# A nanobody against a CheY-like receiver domain

The starting design is a 126-residue nanobody that sits across a strand and the neighboring helices of its target, a CheY-like receiver domain-containing protein from Sphingomonadales.

Target sequence: MHVLIIEDEPLIAMSIQDALEDAGATSFHIVENEADAVMSARDHRPGFITSDVQLKQGTGPAAVRTIRHELGEIPVIFVTATPERCIPCDPPGSVLAKPFANDDLGRAFREALAA

Starting design: EVQLVESGGGVVQPGGSLRLSCAASGFTISDYAMYWYRQAAGIERELIASIWSGGVTRYVKSVKGRFTISRDNSENTMYLQMNSLRAEDTGLYYCAKNVFPNIYIQNRNGRFMDYWGQGTLVTVSS

Numbering is sequential along each chain and follows no antibody scheme. Residues belong to the binder unless marked as the target's.

CDR3 lies along the strand, where Tyr104 and Gln106 form backbone hydrogen bonds with target Ile30 and Phe28. On one side, Phe100 and Phe112 reach target Met39, Asp43 and His44. On the other, Trp52 and Val56 of CDR2 cover target Met14, while Arg58 forms salt bridges with target Asp18 and Glu21.

All structures and binding effects here are computed, and none is measured. Each mutant is compared with the parent sequence, the best design up to that point.

## 1. Phe100Ser + Tyr104Arg

Introducing Phe100Ser + Tyr104Arg is predicted to lower binding. In the parent sequence, Phe100 rests on target Met39 and Asp43, while Tyr104 lies against target Ile30 and hydrogen-bonds to target Glu32. The mutant cannot be placed reliably, so its contacts are unknown, but losing both rings plausibly costs packing.

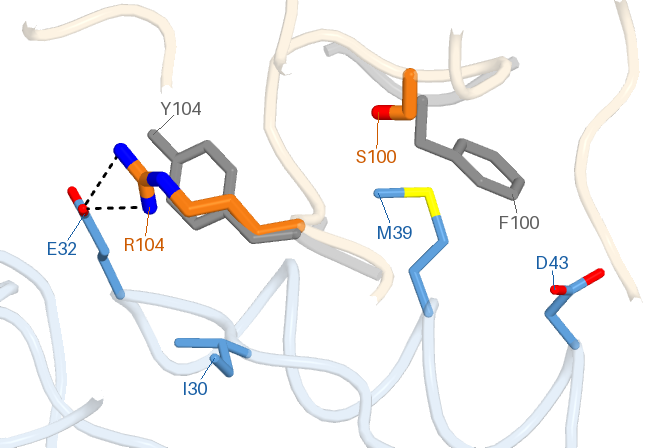
Phe100Ser + Tyr104Arg, with old side chains in gray, new ones in orange, and target Ile30, Glu32, Met39 and Asp43 in blue. In every panel, a dashed line is a polar contact in that particular model; a bond that most other predictions lack is treated as absent in the text.

## 2. Ile103Tyr + Gln106Ser

Per the model, Ile103Tyr + Gln106Ser probably lowers affinity. Ile103 fits among target His29, Val31 and Ser40, and Gln106 lies against target Gln17 and Phe28. No dependable structure emerges. Tyrosine may be too bulky for the first site, or serine too short for the second.

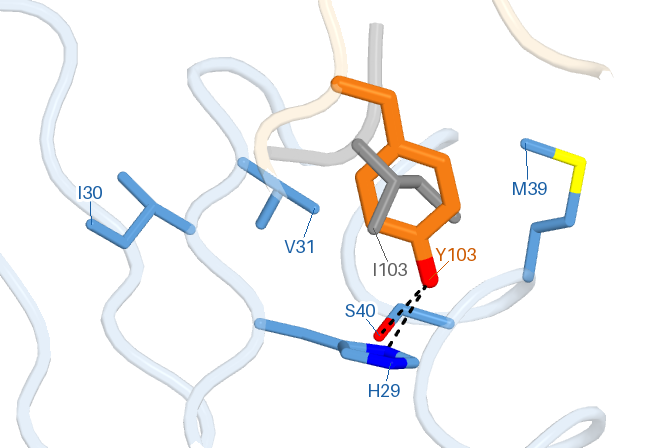
Ile103Tyr beside target His29, Val31 and Ser40.

## 3. Trp52Phe + Phe100Tyr

The sequence containing Trp52Phe + Phe100Tyr is predicted to bind more tightly and becomes the parent sequence. Trp52 touches target Pro10, Met14 and Ile30, whereas Phe52 reaches only the methionine. Tyr100 keeps the packing on target Met39 and Asp43. Its hydroxyl may suit the nearby carboxylate, but the contacts do not explain the gain, and neither mutation is tested alone.

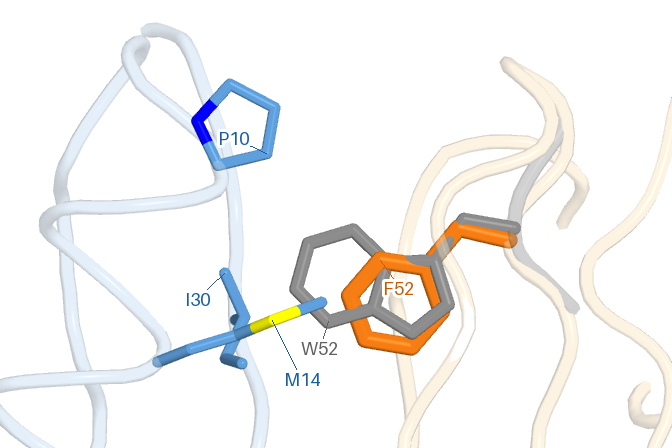
Trp52Phe beside target Pro10, Met14 and Ile30.

## 4. Tyr104Arg + Phe112Tyr

Tyr104Arg + Phe112Tyr makes predicted binding much weaker. The parent sequence sets Tyr104 against target Ile30 and Glu32, and Phe112 against target His44; the mutant's placement is uncertain. Both mutants with Arg104 fare poorly, suggesting that a positive charge near target Glu32 cannot substitute for the ring, though Tyr112 may share the blame.

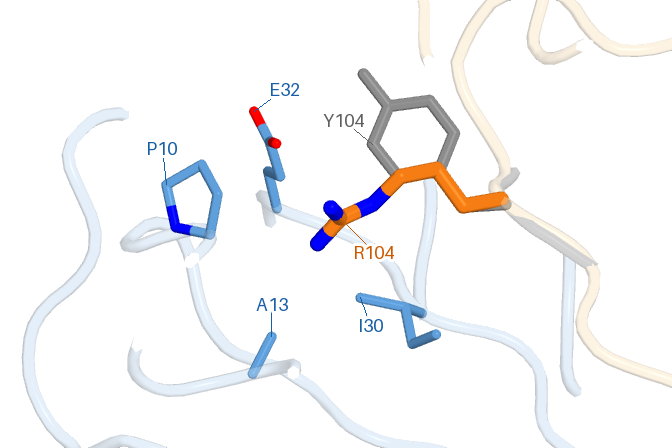
Tyr104Arg with target Pro10, Ala13, Ile30 and Glu32.

## 5. Ile103Arg + Gln106Val

Introducing Ile103Arg + Gln106Val is expected to lower binding sharply, and the complex has no well-defined arrangement. Arginine brings a long, charged chain to the site where isoleucine meets target His29 and Val31. Valine cannot make the side-chain hydrogen bond that Gln106 forms with target Gln17 in this parent sequence. Either could account for the loss.

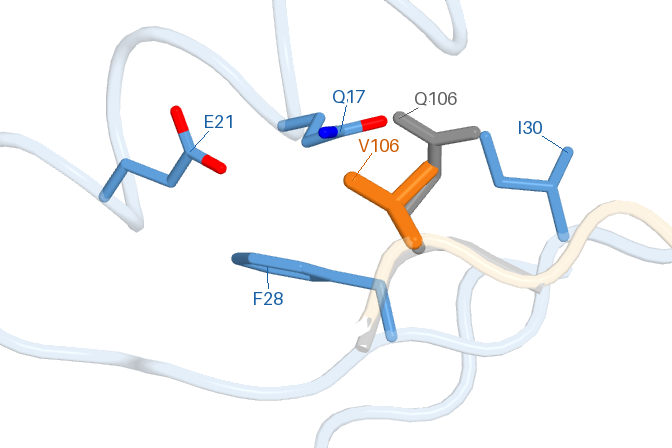
Gln106Val near target Gln17, Glu21, Phe28 and Ile30.

## 6. Tyr100Phe + Tyr104Phe

Per the model, Tyr100Phe + Tyr104Phe probably lowers affinity a great deal. Each ring loses only a hydroxyl, yet no reliable binding mode remains. Tyr100 sits by target Asp43 and Tyr104 by target Glu32, so these acidic surroundings may prefer polar ring tips. Neither hydroxyl forms a steady hydrogen bond to the target in the parent sequence, however, leaving the size of the drop unexplained.

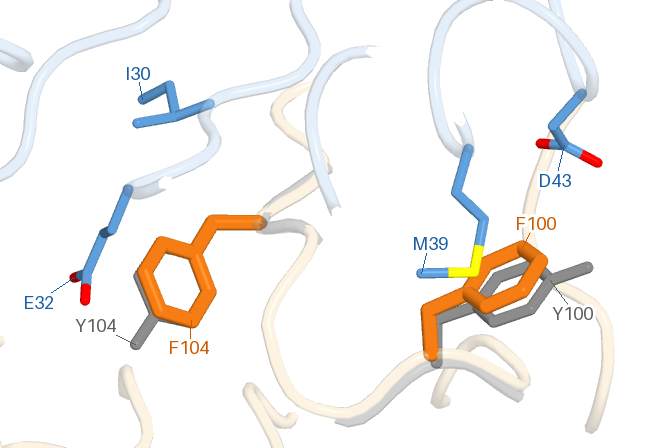
Tyr100Phe + Tyr104Phe with target Ile30, Glu32, Met39 and Asp43.

## 7. Asn98Asp + Asn107Asp

The sequence containing Asn98Asp + Asn107Asp binds more tightly in the model, and both mutations are carried forward. Position 98 has no lasting target contact before or after. Asn107 hydrogen-bonds to target Ser27, while Asp107 only grazes target Thr26, Ser27 and Phe28. These contacts do not account for the improvement; an effect on the shape of CDR3 is one possibility.

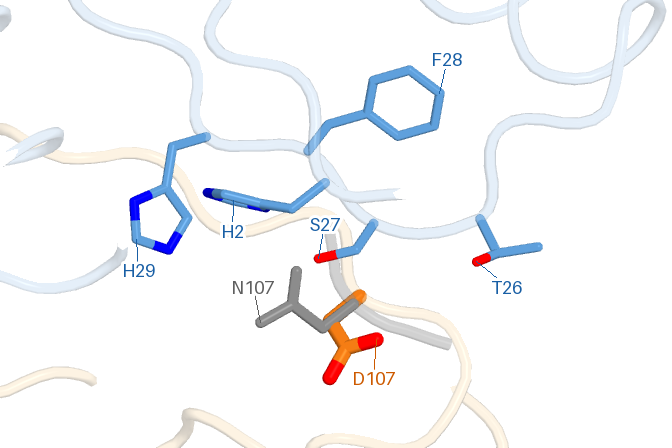
Asn107Asp beside target Thr26, Ser27 and Phe28.

## 8. Gln106Val + Phe112Gly

Gln106Val + Phe112Gly makes computed binding weaker. Val106 preserves the packing on target Gln17 and Phe28, along with the backbone hydrogen bond to the latter. Gly112, having no side chain, gives up the contact with target His44. That is the visible loss, although valine may carry a cost of its own.

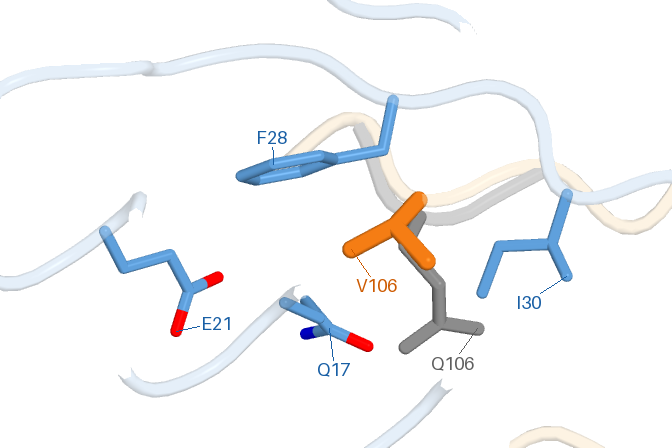
Gln106Val with target Gln17 and Phe28.

## 9. Asn102Arg + Phe112Tyr

Introducing Asn102Arg + Phe112Tyr is predicted to lower binding. Asn102 only brushes target Ile30, Val31 and Asp36, whereas Arg102 forms a salt bridge with that aspartate. Tyr112 stays against target His44 and adds a hydrogen bond to it. The added contacts leave the decline unexplained. They may fail to repay the cost of stripping water from polar groups and immobilizing a flexible side chain.

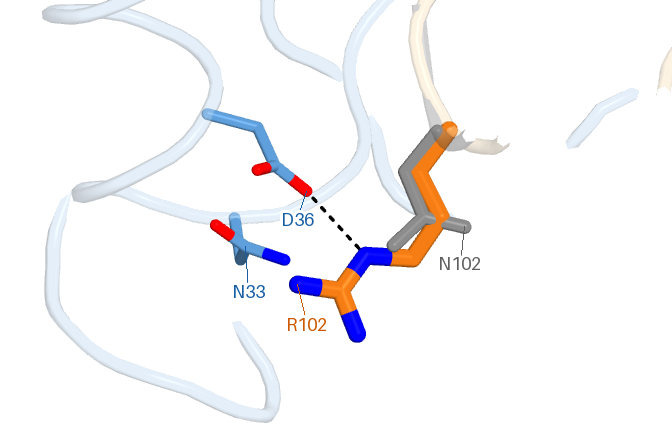
Asn102Arg near target Asn33 and Asp36.

## 10. Phe52Tyr + Tyr100Phe

Per the model, Phe52Tyr + Tyr100Phe probably reduces affinity steeply, and the mutant has no trustworthy placement. One hydroxyl is added near hydrophobic target Met14, and another is removed near target Met39 and Asp43. Mutant 6 also carries Tyr100Phe, which hints at a preference for tyrosine there, though both cases involve a second mutation.

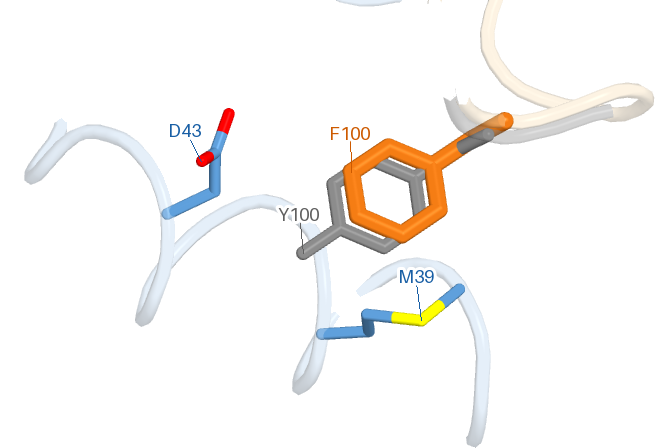
Tyr100Phe beside target Met39 and Asp43.

## 11. Ile103Phe + Gln106Val

The sequence containing Ile103Phe + Gln106Val is predicted to bind far more loosely, with no settled orientation on the target. Val106 retains its contacts with target Gln17 and Phe28 in mutant 8, so suspicion falls more on Phe103. Its rigid ring may crowd the space that isoleucine fills among target His29, Val31 and Ser40.

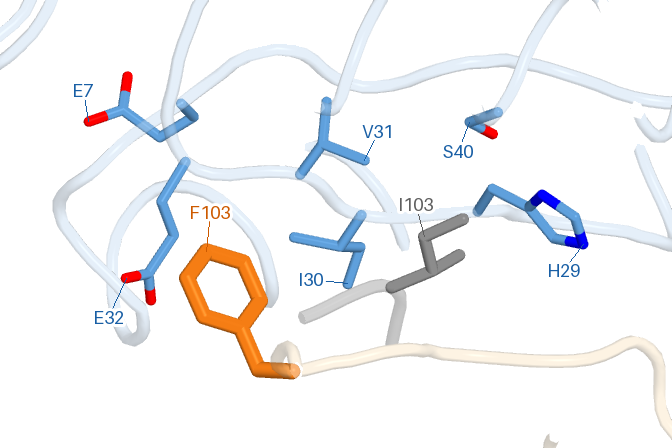
Ile103Phe laid onto the parent sequence's pose, with target His29, Val31 and Ser40.

## 12. Asn102Gly + Gln106Ile

Asn102Gly + Gln106Ile makes modelled binding much weaker and leaves the new contacts uncertain. Asn102 touches the target only lightly, but glycine could loosen the loop just before it pairs with the strand. Isoleucine puts a branched, nonpolar group where glutamine lies along target Gln17 and Phe28, which may also fit poorly.

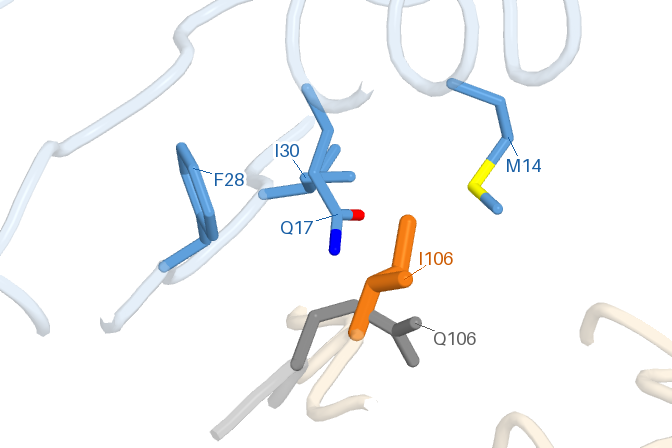
Gln106Ile among target Met14, Gln17, Phe28 and Ile30.

## 13. Tyr100Ile + Phe112His

Introducing Tyr100Ile + Phe112His is expected to lower binding substantially. In the parent sequence, these two rings cover target Met39, Asp43 and His44. Isoleucine lacks tyrosine's reach and hydroxyl, and histidine is smaller and more polar than phenylalanine. The patch may be less well covered, but there is no reliable structure to confirm it.

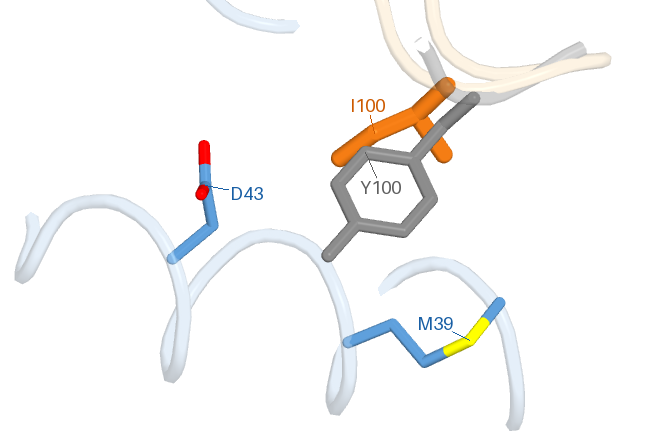
Tyr100Ile beside target Met39 and Asp43.

## 14. Arg58Gln + Phe112Leu

Per the model, Arg58Gln + Phe112Leu probably lowers affinity greatly, and no clear binding mode is found. Arg58 lies across target Met14 and Gln17 and pairs with target Asp18 and Glu21. Neutral glutamine cannot keep those salt bridges, a likely cost that cannot be separated from replacing the ring against target His44.

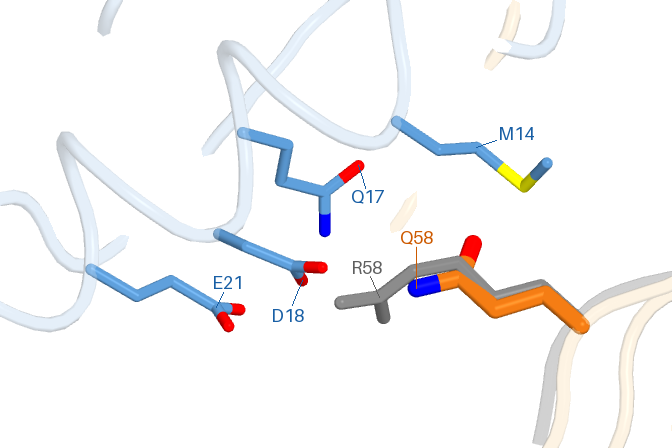
Arg58Gln with target Met14, Gln17, Asp18 and Glu21.

## 15. Phe52Trp + Phe112Arg

The sequence containing Phe52Trp + Phe112Arg is predicted to bind more tightly and becomes the parent sequence. The restored tryptophan extends beyond target Met14 to target Pro10 and Ile30. Arg112 still rests on target His44 and adds hydrogen bonds to it and to the backbone of target Asp43.

Elsewhere, Tyr100 gains a hydrogen bond to target Asp43 but leaves target Met39. Asn102 now packs against and hydrogen-bonds to target Asp36, while Tyr104 loses its packing on target Glu32. Broader hydrophobic cover and the new polar network may both contribute.

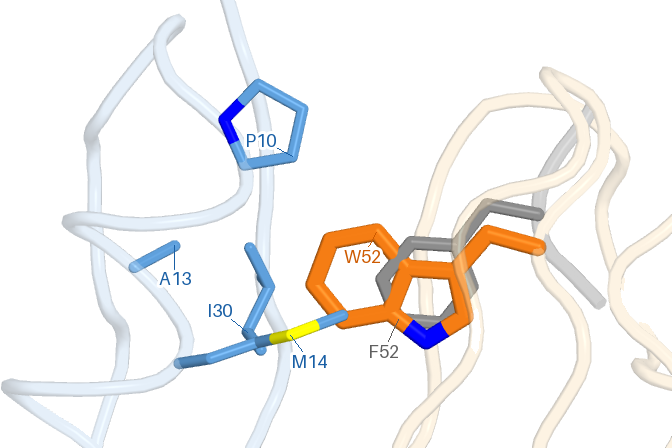
Phe52Trp with target Pro10, Ala13, Met14 and Ile30.

## 16. Trp52Asp + Val56Tyr

Trp52Asp + Val56Tyr makes predicted binding much weaker, and the mutant cannot be positioned with confidence. Both original residues cover target Pro10 and Met14, with Trp52 also reaching target Ile30. Aspartate would put a charge against this hydrophobic patch, and tyrosine may be too large for valine's place.

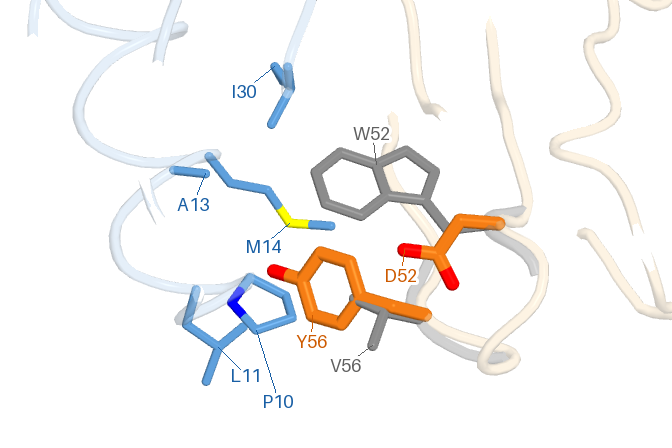
Trp52Asp + Val56Tyr laid onto the parent sequence's pose, with target Pro10, Met14 and Ile30.

## The best design

Mutant 15 is the best overall, with far stronger predicted binding than the start. It carries Asn98Asp + Phe100Tyr + Asn107Asp + Phe112Arg, and position 52 is tryptophan again.

Final sequence: EVQLVESGGGVVQPGGSLRLSCAASGFTISDYAMYWYRQAAGIERELIASIWSGGVTRYVKSVKGRFTISRDNSENTMYLQMNSLRAEDTGLYYCAKDVYPNIYIQDRNGRRMDYWGQGTLVTVSS

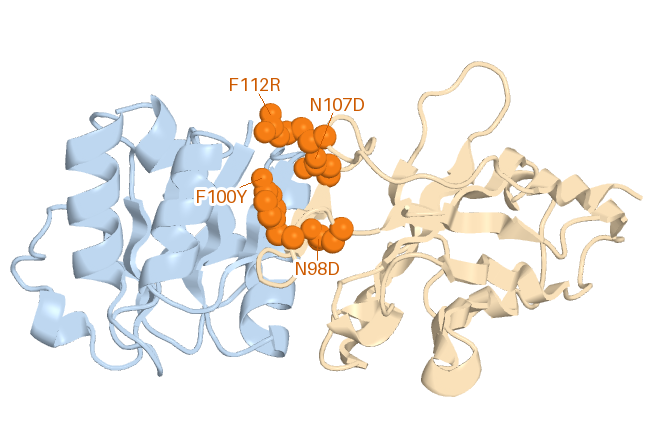
The final complex, with the target in pale blue, the binder in pale orange and side chains that differ from the start as orange spheres.

Its confidently modelled interface also includes a salt bridge from framework Lys61 to target Asp22, a hydrogen bond from Asp107 to target Ser27, and backbone pairing between Arg108 and target Thr26.

## What the target wants from a binder

The predictions favor a CDR3 that pairs its backbone with target Thr26, Phe28 and Ile30, presenting compact, hydrophobic isoleucine at 103, tyrosine at 104 and long, polar glutamine at 106. Toward target Asp43 and His44, they favor side chains that both pack and donate hydrogen bonds, as Tyr100 and Arg112 do. In CDR2, they favor tryptophan or phenylalanine at 52 and small, nonpolar Val56 over target Met14, with positively charged Arg58 facing target Asp18 and Glu21. Asp98 and Asp107 are favored together, for unclear reasons.

Because the mutations come in pairs, each single-position preference is an inference. With that limit, the predictions argue against bulky or charged residues at 103, shorter or branched ones at 106, replacing either Tyr100 or Tyr104, putting an acid at 52 or neutralizing 58. They also favor keeping Asn102 over glycine or arginine, even though arginine adds a salt bridge.